Student: How does a nanobody grip a surface where small loop residues and exposed backbone lie beside long, charged side chains? The target is a cupin domain-containing protein from Advenella.

Target sequence: MLRCVRVYTDSRGQVQAQEGTLKYDEAERGDFTTAQMSANKVFFRHTPAGLASAWHPDPNRQLVVTLKGHLAFETEAGQHFEIREGDVLFTEETGGKGHRWRMIGDEPWVRVYITLPQDAVVPFMEN

Starting nanobody: QVQLQESGGGLVQAGGSLRLSCAAAGRTDGIYLRGWFRQAPGKEREFVGTMDLDDGKTYYADSVKGRFIISRDNAKNTVYLQMNSLKPEDTAVYYCAALRPGEDGGGPIIYWGQGTQVTVSS

Tutor: It has to repay the cost of displacing water, through close packing and well-placed polar partners. Every structure and binding outcome we discuss is computed rather than measured. Numbering runs sequentially along each chain, not by an antibody scheme, and mutations are always in the binder.

Student: What does Tyr32→Phe do in CDR1?

Tutor: Predicted binding is unchanged, so the starting design stays. Both rings lie against the target's Ala52, Ser53 and Ala54, but only tyrosine hydrogen-bonds to the Ala52 backbone. That bond appears dispensable.

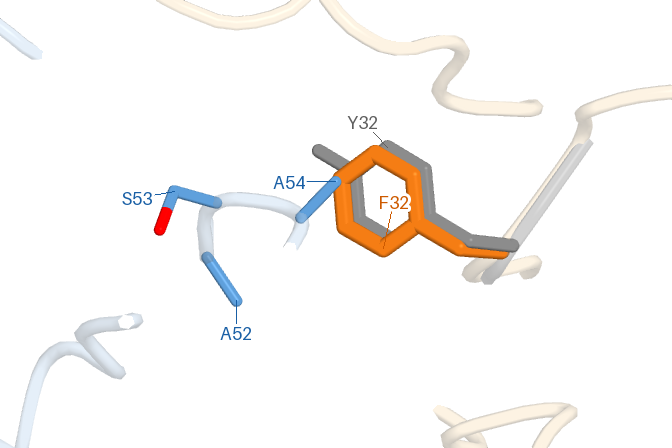
Tyr32→Phe beside target Ala52, Ser53 and Ala54, with the old side chain gray, the new one orange and target residues blue. Dashes in these pictures mark polar contacts in a single prediction; the text counts only contacts that most of the models share.

Student: And Tyr59→Leu in CDR2?

Tutor: It underperforms in silico. Tyrosine rests against target Arg102, whereas leucine only grazes it, and binder Thr50 loses its hydrogen bond to that arginine. A flat ring probably suits the flat guanidinium group better than a branched chain does. We keep tyrosine.

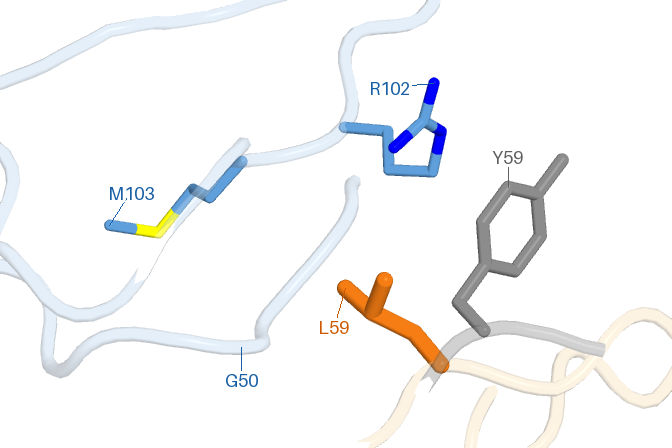
Tyr59→Leu with target Gly50, Arg102 and Met103.

Student: What about Asp52→Trp, also in CDR2?

Tutor: Predicted binding is improved, and this becomes the current lead. Aspartate forms a salt bridge with target Arg102. Tryptophan instead packs against the target's Ala52, Arg100 and Arg102 and hydrogen-bonds to its Ser53 backbone. Binder Asp54 and Asp55 also gain salt bridges to Arg100, and Asp54 a hydrogen bond to target Trp55. The indole seems to fill space while settling its neighbours into place.

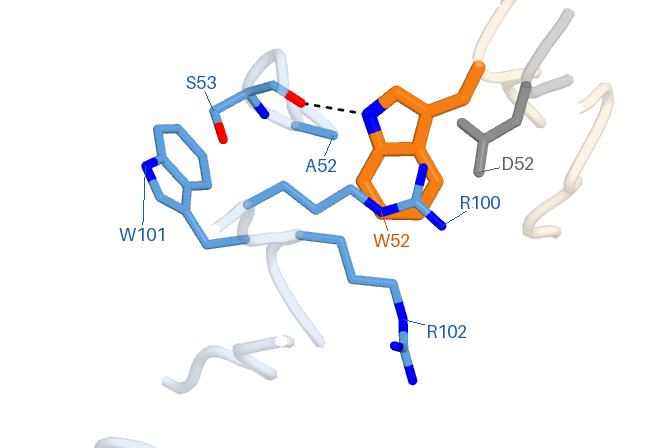
Asp52→Trp among target Ala52, Ser53, Arg100, Trp101 and Arg102.

Student: How does Pro108→Phe fare in CDR3?

Tutor: It is predicted to boost binding, so the current lead takes it on. Proline hardly reaches target Leu51, while phenylalanine contacts both Leu51 and Thr47. The benefit could come from burying nonpolar surface, or from freeing a backbone that proline constrains.

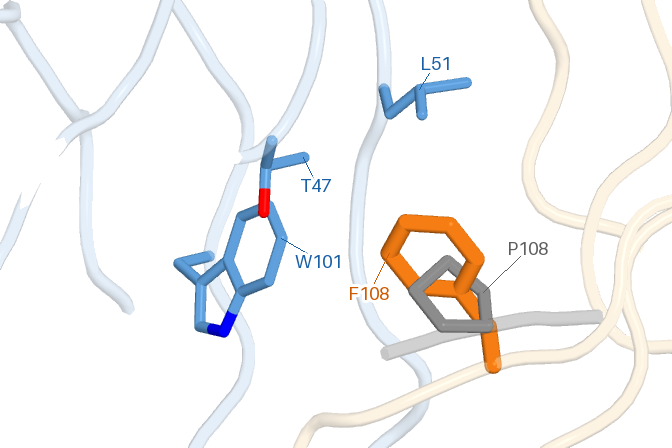
Pro108→Phe near target Thr47, Leu51 and Trp101.

Student: What happens with Tyr32→Lys?

Tutor: There is a large predicted loss, and we discard it. Tyrosine covers target Ala52 through Ala54, but with lysine the nanobody has no reliable placement, so there are no new contacts to interpret. Since phenylalanine is tolerated, this patch likely needs a ring's broad surface, which a flexible, charged chain cannot supply.

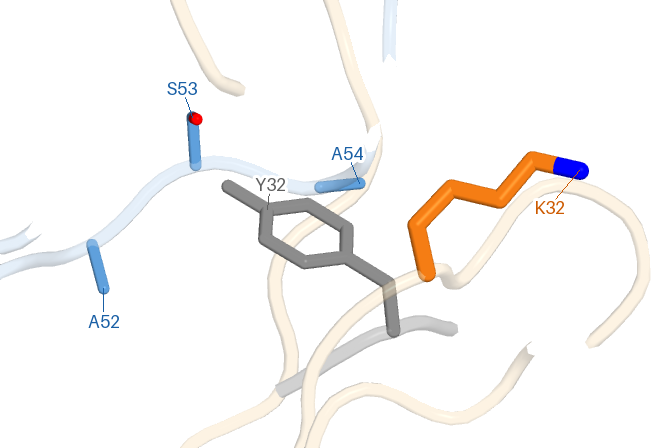
Tyr32→Lys with target Ala52, Ser53 and Ala54.

Student: What does the step Asp55→Tyr give in CDR2?

Tutor: Predicted binding is reduced, so aspartate stays. Its salt bridge with target Arg100 gives way to a glancing touch. Binder Trp52 and Asp54 also lose their hydrogen bonds to the target, suggesting that this acid helps position the loop.

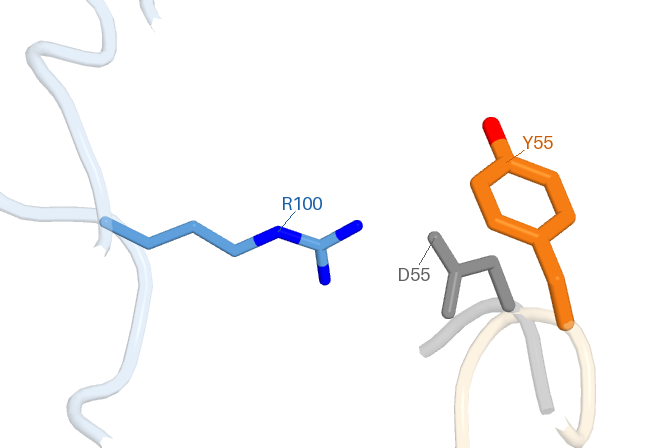
Asp55→Tyr beside target Arg100.

Student: And Phe108→Leu?

Tutor: The prediction is level with the current lead, which keeps phenylalanine. Leucine holds on to target Leu51 but gives up Thr47, so an aromatic ring does not seem essential here.

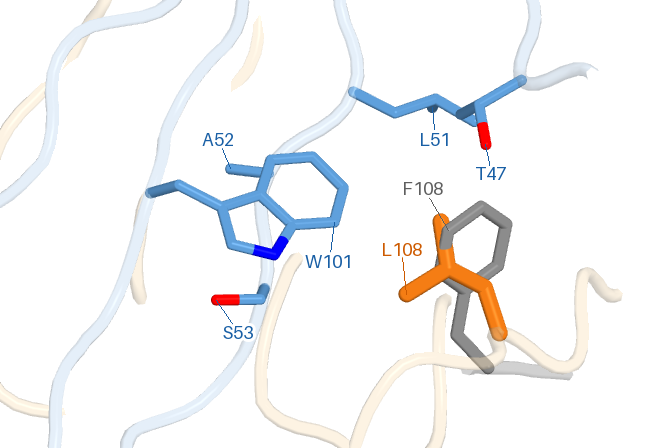
Phe108→Leu with target Thr47, Leu51, Ala52, Ser53 and Trp101.

Student: How about Phe108→Arg?

Tutor: That is predicted to diminish binding and is dropped. Arginine leaves the target's Thr47 and Leu51 for Trp101, and sits close to target Arg111, where like charges may repel. Binder Trp52 also loses its backbone hydrogen bond and its contact with target Arg102.

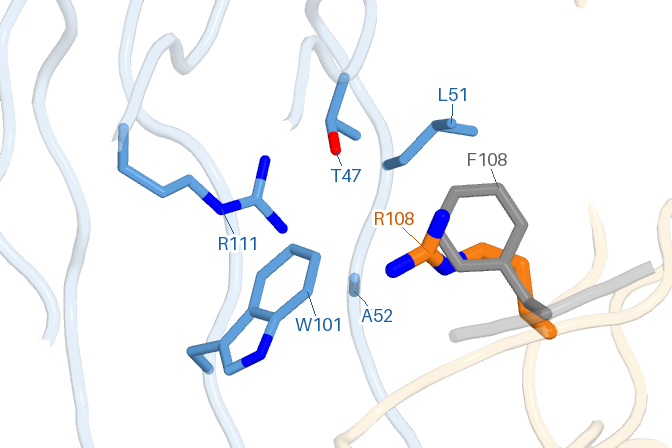
Phe108→Arg among target Thr47, Leu51, Ala52, Trp101 and Arg111.

Student: What does Phe108→Ala show?

Tutor: Predicted binding is unchanged, and phenylalanine remains. Alanine makes no consistent contact with the target, so packing on Thr47 and Leu51 does not explain the earlier gain well. Removing proline may be what counts, with several uncharged replacements serving about equally.

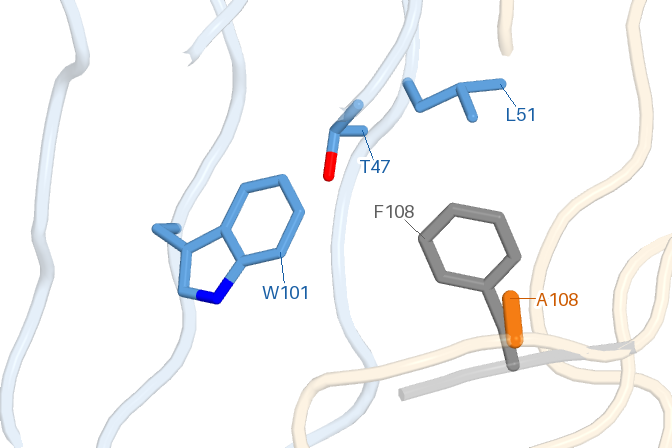
Phe108→Ala near target Thr47, Leu51 and Trp101.

Student: What comes of Trp52→Asp?

Tutor: The reversal underperforms in silico, so tryptophan stays. Aspartate recovers its salt bridge with target Arg102, but the indole's broad packing and its bond to the target's Ser53 backbone disappear. Binder Asp54 loses its bond to target Trp55, and binder Asp55 its bridge to Arg100. This supports the idea that tryptophan organizes the surrounding loop.

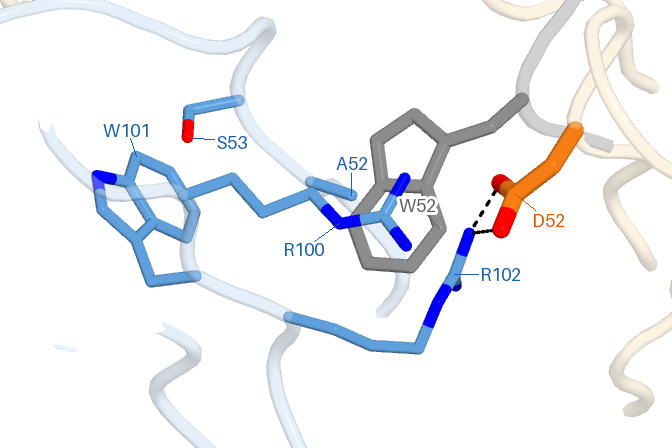
Trp52→Asp among target Ala52, Ser53, Arg100, Trp101 and Arg102.

Student: And Lys57→Arg in CDR2?

Tutor: There is no predicted gain or loss, and we retain lysine. Arginine adds a salt bridge with target Glu74 but, like lysine, puts positive charge near target Arg100. The new pairing may barely repay the cost of shedding water.

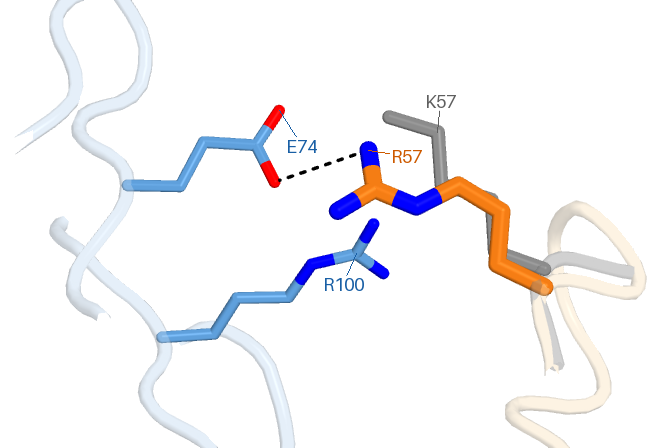
Lys57→Arg with target Glu74 and Arg100.

Student: What does Gly107→Met do in CDR3?

Tutor: It performs about the same in silico, so glycine stays. Methionine reaches target Arg45, where glycine has no lasting contact, and binder Phe108 picks up target Trp101. Perhaps ordering such a flexible side chain offsets the extra packing.

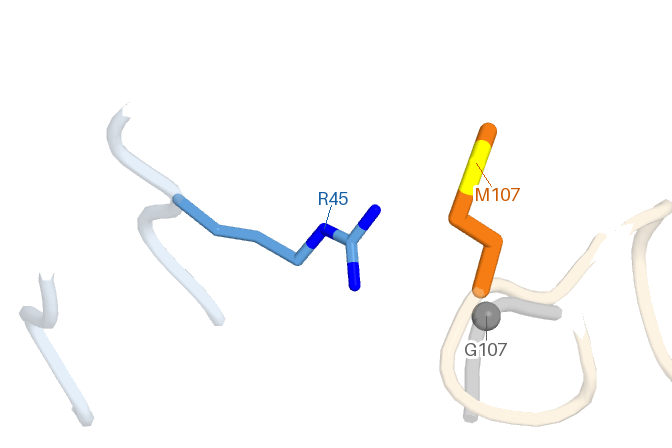
Gly107→Met beside target Arg45.

Student: How does Asp54→Asn turn out in CDR2?

Tutor: Predicted binding is sharply reduced, and the mutation is rejected. Aspartate both hydrogen-bonds to target Trp55 and pairs with target Arg100, while asparagine holds neither. Binder Trp52 also loses its hold on the target's Arg100 and Ser53 backbone. The two side chains are nearly the same size, so the negative charge is probably what anchors this region.

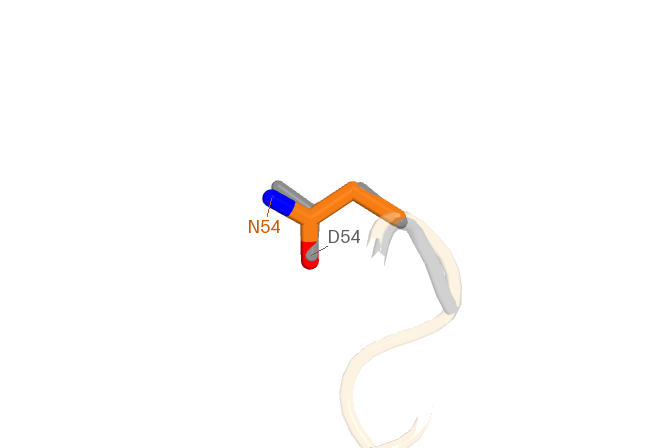
Asp54→Asn, with the old binder laid onto the new pose and no target residue close enough to be drawn.

Student: What about Thr50→Asp in CDR2?

Tutor: It outperforms the current lead in silico and replaces it. Threonine by now only brushes target Gly50, whereas aspartate forms a salt bridge with target Arg102. Binder Tyr59 also gains packing on target Ile104. Arg102 thus has an acidic partner again without Trp52 being displaced, which plausibly explains the gain.

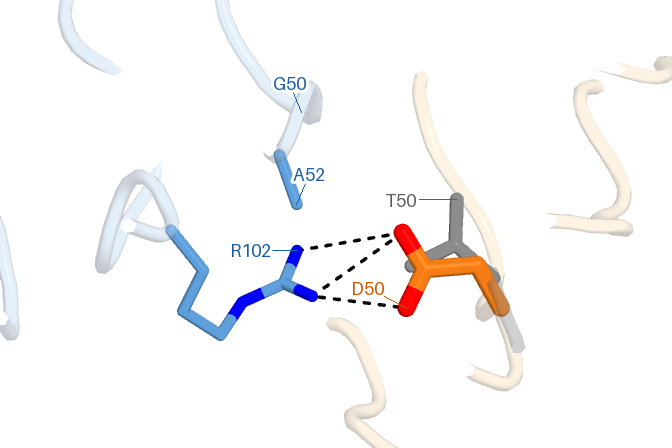
Thr50→Asp with target Gly50, Ala52 and Arg102.

Student: With Asp50 in place, what does Asp55→Tyr do?

Tutor: It gives a predicted loss, so aspartate is kept. The salt bridge with target Arg100 goes, and tyrosine finds no stable contact. The acid facing Arg102 apparently cannot stand in for one facing Arg100.

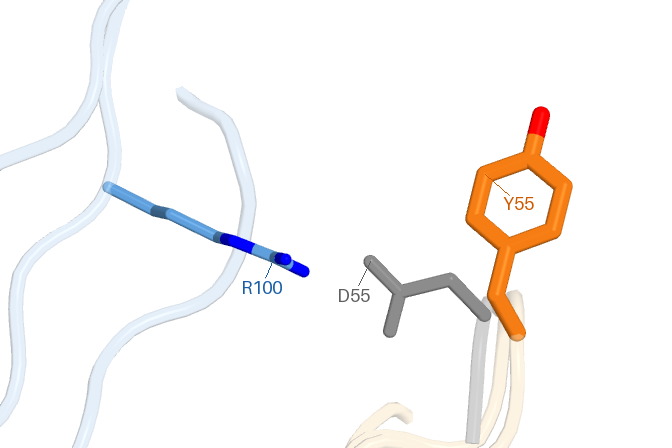
Asp55→Tyr in the Asp50 background, with target Arg100.

Student: Which design comes out best overall?

Tutor: The one carrying Thr50→Asp + Asp52→Trp + Pro108→Phe. Its predicted binding is greatly improved over the start, and its interface is modelled with confidence.

Final nanobody: QVQLQESGGGLVQAGGSLRLSCAAAGRTDGIYLRGWFRQAPGKEREFVGDMWLDDGKTYYADSVKGRFIISRDNAKNTVYLQMNSLKPEDTAVYYCAALRPGEDGGGFIIYWGQGTQVTVSS

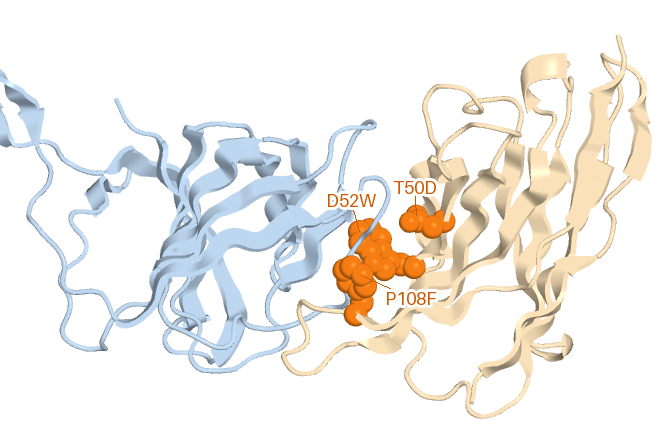
The whole final complex, with the target pale blue, the binder pale orange and side chains that differ from the start as orange spheres.

Student: So what does this target want from a binder?

Tutor: The predictions favor acids and aromatic rings working together around the target's Arg100 and Arg102. On the binder, that means Asp54 and Asp55 facing Arg100, Asp50 facing Arg102, Trp52 lying against both arginines, and Tyr59 against Arg102. They also favor a ring at binder position 32, tyrosine or phenylalanine, over the target's loop from Ala52 to Ala54.

Binder position 108 is more permissive: phenylalanine beats proline, and leucine or alanine does about as well as phenylalanine. Extra contacts from positions 57 and 107 bring no predicted benefit. The changes to avoid are removing the charge at 54 or 55, trading the rings at 52 and 59 for smaller side chains, and placing positive charge at 32 or 108.